# Swaps in a minibinder against a bacterial hemerythrin-like protein

The target was a bacterial hemerythrin-like domain-containing protein. Its site was a mostly helical surface, with hydrophobic side chains set among charged and polar ones.

Target sequence: MNIFEALRISHVTQRALADNLILTQGDTAERASIFRSLRLELAAHAAAEERFFYVPLIAHDITQQPSRHGIAEHHQMDKLVEALQATDPRSPAWLAAARALHHKIHHHLEDEERSVFQLAGKVLGEDEKLSLARDYEGEFVTQRLKD

Starting binder, 94 residues: MRRPVELLVQAYDADPGEPLTEPERLRVRDSRELLRALRRVIREVRRRFPGERFYLGVKPPRASPPSELSKTVFTLDGIKVYVSAPRSLGLRIR

The two are predicted to dock like this:
Amino acid sequence: MNIFEALRISHVTQRALADNLILTQGDTAERASIFRSLRLELAAHAAAEERFFYVPLIAHDITQQPSRHGIAEHHQMDKLVEALQATDPRSPAWLAAARALHHKIHHHLEDEERSVFQLAGKVLGEDEKLSLARDYEGEFVTQRLKD
Amino acid sequence: MRRPVELLVQAYDADPGEPLTEPERLRVRDSRELLRALRRVIREVRRRFPGERFYLGVKPPRASPPSELSKTVFTLDGIKVYVSAPRSLGLRIR
């Protein structure tokens, strides 16, 4: 399994959780449960990806700017997570905040898979793709265990 | 005693990630010297761009074999720092 395949596993989970989040019908326990699962997945993925995907990519001219953009998008998603966390799950405003997070997640993941992965494939060696996958997976698990 | 390692440091705004500074060359012998240089860079960026939210990228000036590079992300003086550096530098920031 290479780094792109490892990242896509989390991307599938993130999309599924984000989709389920906006399909809730005012059940605050369900909203809290799905949001907690999504928040933990996003945090672990972002930390592991920044360390073992973006850090290596910043070293190459053609992937430096896309990596900086990806870090900025993680920052934007953090702000959207904070906004949702501060919103009463019973309030009509909660679903609006959840939809904003959902939209940002889908946009970020599509941009990354469509463009950043292709550029990264040109600069990362085959053995490097395998070793980064192992490092990413280990860091992901480490980050999940913190919560 | 130790030979200095050359690194490039650059600051980027937190959103959308555009360069705030030109790449600056650092010459450091160990992780203590690196952290001191990075704190200086942070102070200079804060002076030049007051109120700006930013992070630092640190990398070698030339490509190195990936097995020779450590990959570290940490917070220094409230600023996130993304580092790719030779393992010989001994960088061990949690």

Most of the site ran from target Glu50 to Lys79, with Leu124, Glu128 and Leu132 joining from farther along the chain. The binder met it with strands and loops. Each candidate was built on the best design so far, the template, and compared with it. All structures and binding outcomes here came from computational prediction, and none was measured.

## Y12H+K59D

Following Y12H+K59D, the binder was predicted to bind far more weakly. In the template, Tyr12 on the first strand lay against target Arg68, while Lys59 on the third strand grazed target Ile58, Ala59 and Gln64. The candidate could not be placed reliably, so there were no new contacts to read. A smaller ring may have covered Arg68 less well, or the aspartate may have been repelled by target Asp61. Neither swap was kept.

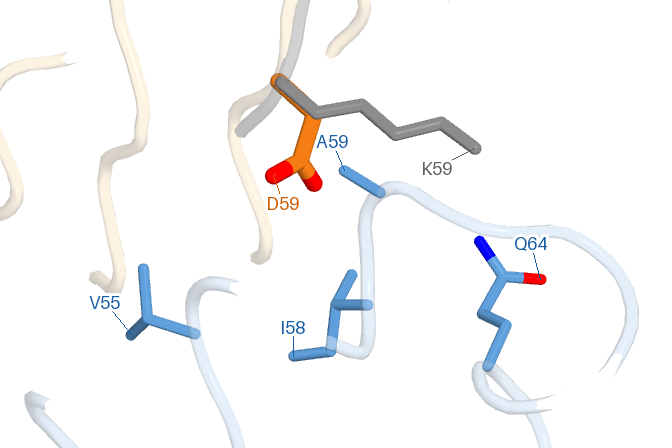
K59D laid onto the earlier design's pose, with the old side chain gray, the new one orange, and target Val55, Ile58, Ala59 and Gln64 blue. Dashes in these pictures mark polar contacts in a single prediction; a bond that most other predictions lack is treated as absent in the text.

## K59Y+V73L

As for K59Y+V73L, the modelled binding was much looser. Binder Lys59, only lightly engaged, became a bulky aromatic, and Val73, which rested against target Arg51 from the fourth strand, became a longer side chain that favors strands less. No dependable arrangement of the complex emerged. Both candidates so far had removed Lys59, which suggested that it mattered, but each carried a second swap that could equally have been responsible. The starting design remained the template.

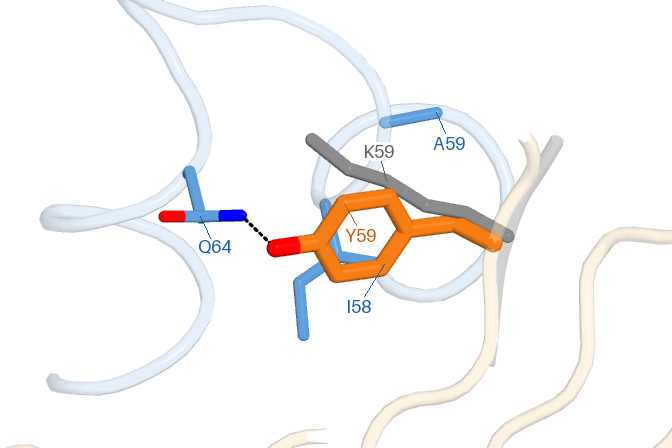
K59Y beside target Ile58, Ala59 and Gln64.

## Y55F+P66A

When Y55F+P66A was made, predicted binding went up. Binder Tyr55, on the third strand, had leaned on target Ile71; phenylalanine kept that contact and also reached Arg68 and His75. Binder Pro66, in a loop, had lain against target Glu128; alanine stayed there, added a backbone hydrogen bond to it and met target Pro56. Elsewhere, binder Pro16 gained a backbone hydrogen bond to target His69, and binder Glu18 a salt bridge to Arg68.

Dropping the hydroxyl plausibly let the ring settle against the helix, while replacing proline freed a backbone amide and relaxed the loop. Their shares could not be separated, and both went into the new template.

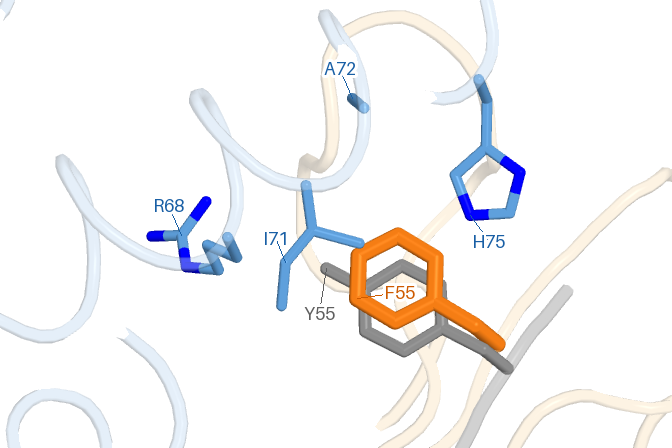
Y55F with target Arg68, Ile71, Ala72 and His75.

## A63I+V73P

A63I+V73P gave a far worse predicted binder. The template's loop residue Ala63 had sat against target His60, and its Val73 against target Arg51, but the candidate's position on the target was too uncertain to interpret. Proline lacks the amide hydrogen used in strand pairing and may have distorted the fourth strand. Isoleucine might also have crowded His60. The template stood.

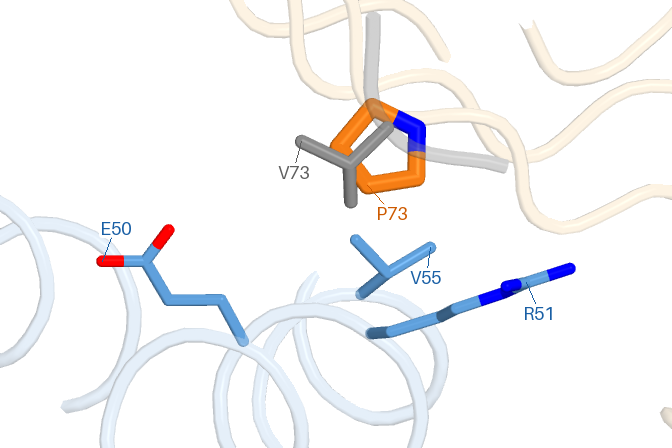
V73P near target Glu50, Arg51 and Val55.

## S67R+Y82T

After S67R+Y82T, computed binding was much weaker. Binder Tyr82, on the fifth strand, had hydrogen-bonded to target Glu50 and nestled against Glu50, Val55 and Ile71. The binder's loop residue Ser67 had only brushed target Glu128. An arginine there might have paired with the glutamate, but no trustworthy complex was obtained. Threonine is too short to span what tyrosine covered, making it the likelier cause, although it was not tested alone. Both swaps were dropped.

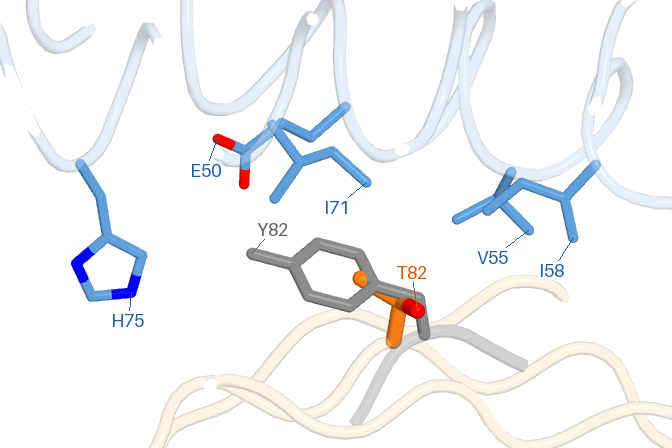
Y82T among target Glu50, Val55, Ile58, Ile71 and His75.

## S84A

With S84A, the binder was predicted to hold the target more tightly. Ser84, on the binder's fifth strand, had skimmed target Val55 and Ala59. Alanine settled against Val55, and binder Phe55 picked up a contact with target Ala72. Here the gain belonged to a single swap. A hydroxyl is costly to bury without a partner, so a methyl group probably suited this nonpolar patch better. Ala84 joined the template.

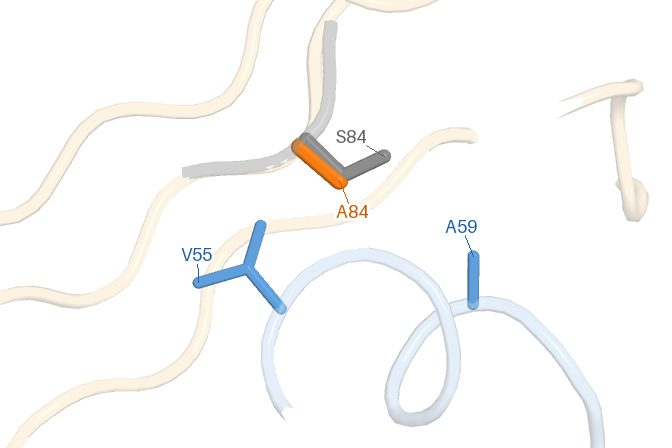
S84A facing target Val55 and Ala59.

## A66Q+K80G

On making A66Q+K80G, expected binding fell sharply. Binder Lys80, on the fifth strand, had formed a salt bridge with target Glu50, and glycine made no lasting contact in its place. Binder Ala66 had by now been touching target Pro56 and Leu132, with its backbone bonded to Glu128. Glutamine lay against Pro56 and Glu128 and hydrogen-bonded to the Pro56 backbone instead.

Binder Ala63 also came away from target His60, and binder Ala84 from target Val55. The lost charge pair, a strand loosened by glycine and a displaced loop could all have contributed. The template was unchanged.

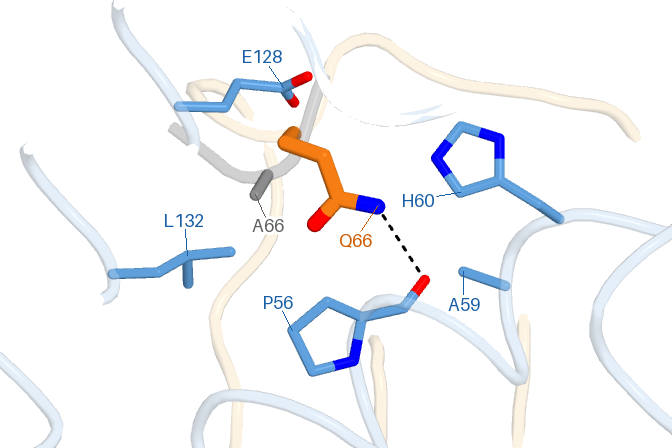
A66Q with target Pro56, Ala59, His60, Glu128 and Leu132.

## K80E

K80E alone made a worse binder in the prediction. The salt bridge to target Glu50 disappeared, and the new glutamate made only glancing contact with target His75. This isolated the value of binder Lys80, most simply explained by its positive charge facing an acidic part of the target. The lysine stayed.

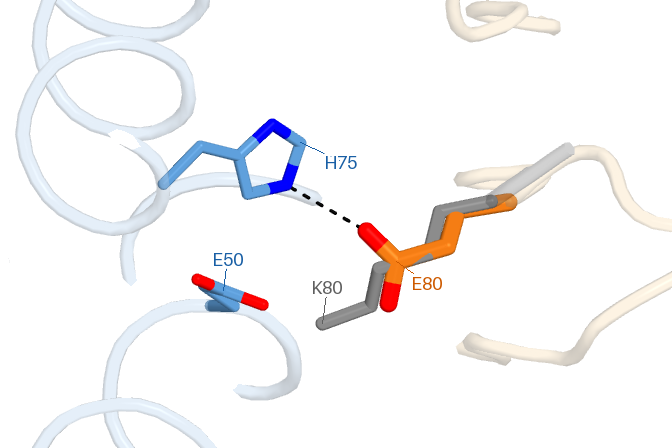
K80E with target Glu50 and His75.

## T72D

Following T72D, the binder was predicted to bind about as strongly as before. Thr72, on its fourth strand, had been at the margin of target Arg51 and Val55, and aspartate formed a salt bridge with Arg51. However, binder Phe55 lost target Ala72 and His75, and binder Ala84 lost Val55. The new charge pair may simply have been offset by poorer packing. The swap was not carried forward.

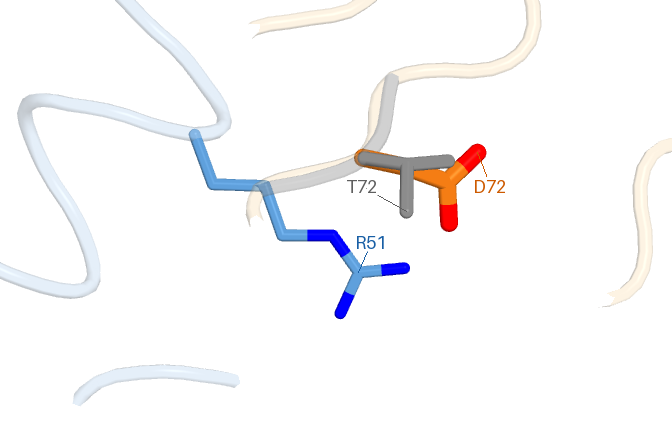
T72D beside target Arg51.

## G17D+Y82F

In the case of G17D+Y82F, modelled binding was far looser. The binder's loop residue Gly17 had made a backbone hydrogen bond to target Arg68, and its Tyr82 a hydrogen bond to target Glu50. The candidate found no well-defined seat on the target. Phenylalanine keeps the ring but has no hydroxyl to offer Glu50, and aspartate may not tolerate a loop shape open to glycine. Either could have done the damage, and neither was kept.

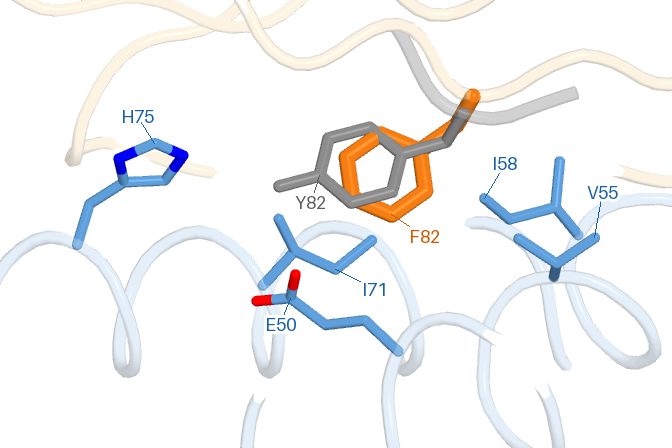
Y82F among target Glu50, Val55, Ile58, Ile71 and His75.

## P16Y+P65K

When the loop swaps P16Y+P65K were made, predicted binding stayed about level. Binder Tyr16 lacked the proline's backbone hydrogen bond to target His69 and only grazed His69, Ala72 and Gln76. Binder Lys65 met target Glu128 more fully than proline had.

Binder Asp15 traded its earlier contacts with Gln76 for a backbone hydrogen bond and gained a salt bridge to target Lys79, while binder Glu18 lost its bridge to target Arg68. The exchanges appeared to cancel, and the template kept both prolines.

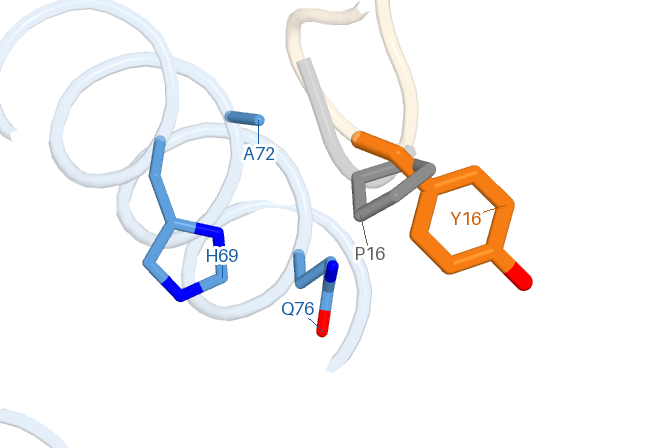
P16Y near target His69, Ala72 and Gln76.

## K59M+A66F

K59M+A66F came out as a worse predicted binder. In this template, Lys59 lay along target Ile58 and Ala59 and formed a salt bridge with Asp61; methionine retained only Ala59. Binder Phe66 covered target Pro56, Glu128 and Leu132, but without the alanine's backbone hydrogen bond to Glu128. Binder Tyr12 also lost a hydrogen bond to target Gln64, and binder Ala63 its contact with target His60. The added hydrophobic surface apparently did not repay the polar interactions given up, and the pair was set aside.

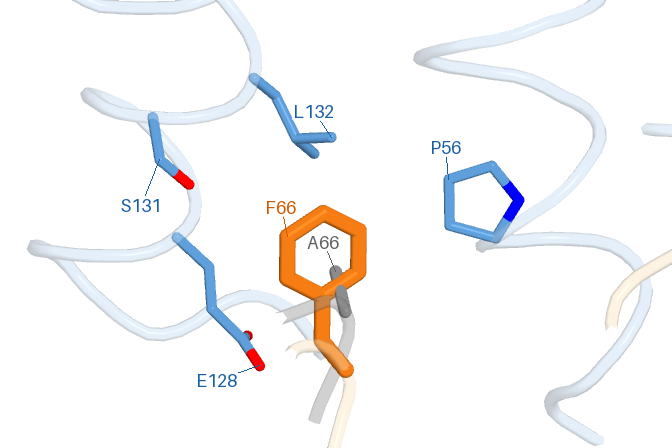
A66F with target Pro56, Glu128, Ser131 and Leu132.

## A63V+A84S

After A63V+A84S, the binder was expected to bind much more weakly. Binder Val63 only brushed target Ala59 and His60, where alanine had sat against His60. Serine at binder position 84 gave up the close contact with target Val55, and binder Ala66 shifted its packing from target Leu132 to Glu128. Undoing the helpful S84A probably explained part of the fall, and its size suggested that the branched valine also disturbed the loop. The template kept both alanines.

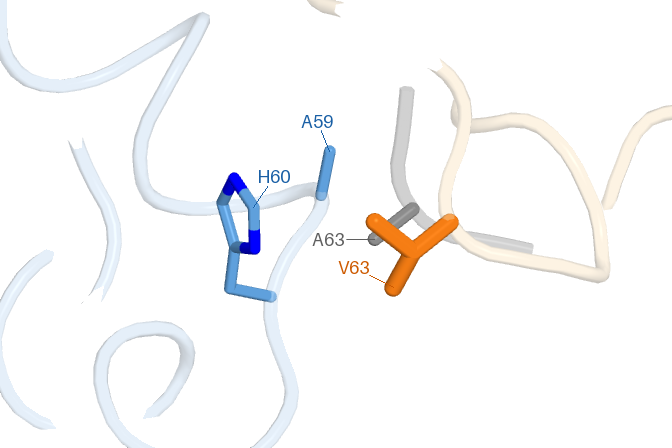
A63V beside target Ala59 and His60.

## P19A+R53S

As for P19A+R53S, both in loops, computed binding was much like the template's. Binder Pro19 had rested on target Arg68, which alanine scarcely reached. Binder Arg53 had held its positive charge close to target Lys79, and serine removed that pairing without forming a stable contact. Target His75 meanwhile passed from binder Phe55 to binder Ala14. Relief of repulsion may have balanced the lost packing, or both effects may have been small. Neither swap was retained.

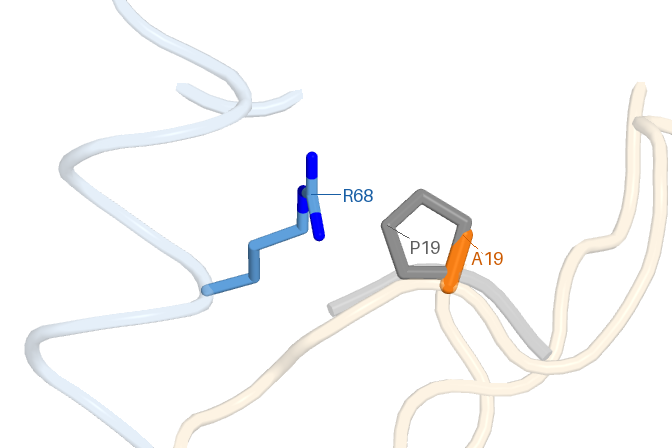
P19A next to target Arg68.

## R53E+T72H

With R53E+T72H in place, predicted binding rose. Binder Glu53 formed a salt bridge with target Lys79, replacing like charges with opposite ones. Binder His72, like the threonine before it, only skimmed target Arg51 and Val55.

Elsewhere, binder Ala14 met target His75, and binder Ser67 closed on target Glu128 and hydrogen-bonded to it. Binder Phe55 let go of target Ala72 and His75, and binder Ala66 of target Leu132. The charge reversal was the more evident explanation, but no candidate separated it from T72H. Both entered the template.

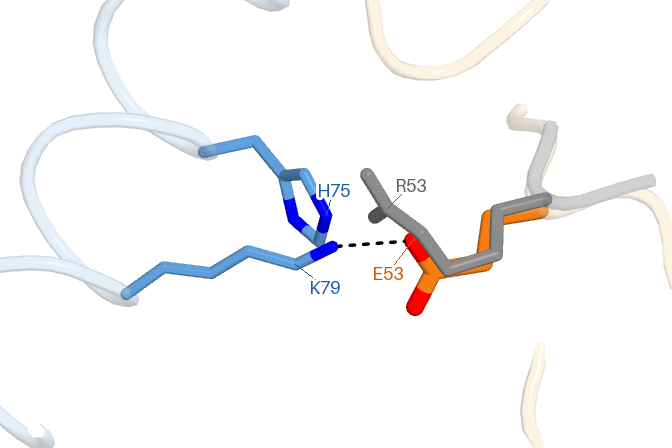
R53E with target His75 and Lys79.

## P16T+A63G

P16T+A63G brought essentially no change in predicted binding. Binder Thr16 lost the backbone hydrogen bond to target His69, and binder Gly63 kept only a light touch on target Ala59 and His60. Binder Asp15 gave up packing against target Gln76 but gained a backbone hydrogen bond to it and a salt bridge to Lys79, perhaps compensating. The tolerance of glycine suggested that any harm from valine or isoleucine at position 63 came more from bulk than from losing the His60 contact. The template stayed as it was.

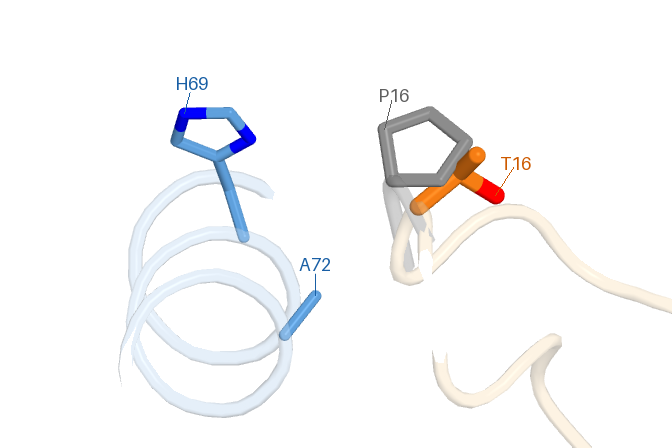
P16T near target His69 and Ala72.

## The final design

The best design overall carried R53E+Y55F+P66A+T72H+S84A. It was predicted to bind far better than the start, and its interface was modelled with confidence.

Final sequence: MRRPVELLVQAYDADPGEPLTEPERLRVRDSRELLRALRRVIREVRRRFPGEEFFLGVKPPRASPASELSKHVFTLDGIKVYVAAPRSLGLRIR

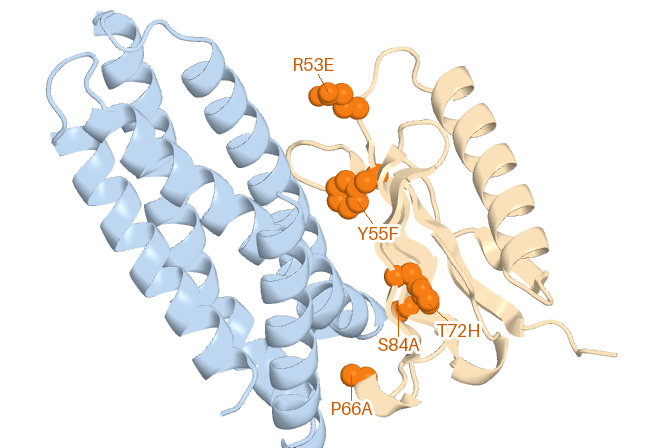
The whole final complex, with the target pale blue, the binder pale orange and the side chains that differ from the start as orange spheres.

## What this target wants from a binder

The predictions favored a nonpolar center on the binder's strands: Phe55 against target Ile71 and Arg68, Tyr82 across target Val55 and Ile71 with its hydroxyl on Glu50, and a small Ala84 against Val55. Binder Lys71, never varied, lay along target Arg51, Phe52, Val55, Pro56 and Leu132, with binder Val73 also against Arg51.

Around that center they favored complementary charge, most clearly binder Lys80 opposite target Glu50. Paired swaps also supported an acid at binder position 53, facing target Lys79, and a lysine at 59, near target Asp61. Binder Tyr12 and the loop from Ala14 to Pro19 held the target helix around Arg68, while small residues at binder positions 63 and 66 appeared to suit the approach to target His60 and Glu128. Binder positions 16, 19, 65 and 72 tolerated the changes tried.

The predictions argued directly against an acid at binder position 80 or a serine at 84. With less certainty, because the swaps came in pairs, they disfavored bulk at 63 or 66, proline or glycine in the contacting strands, and replacement of binder Tyr12, Gly17, Lys59, Val73 or Tyr82.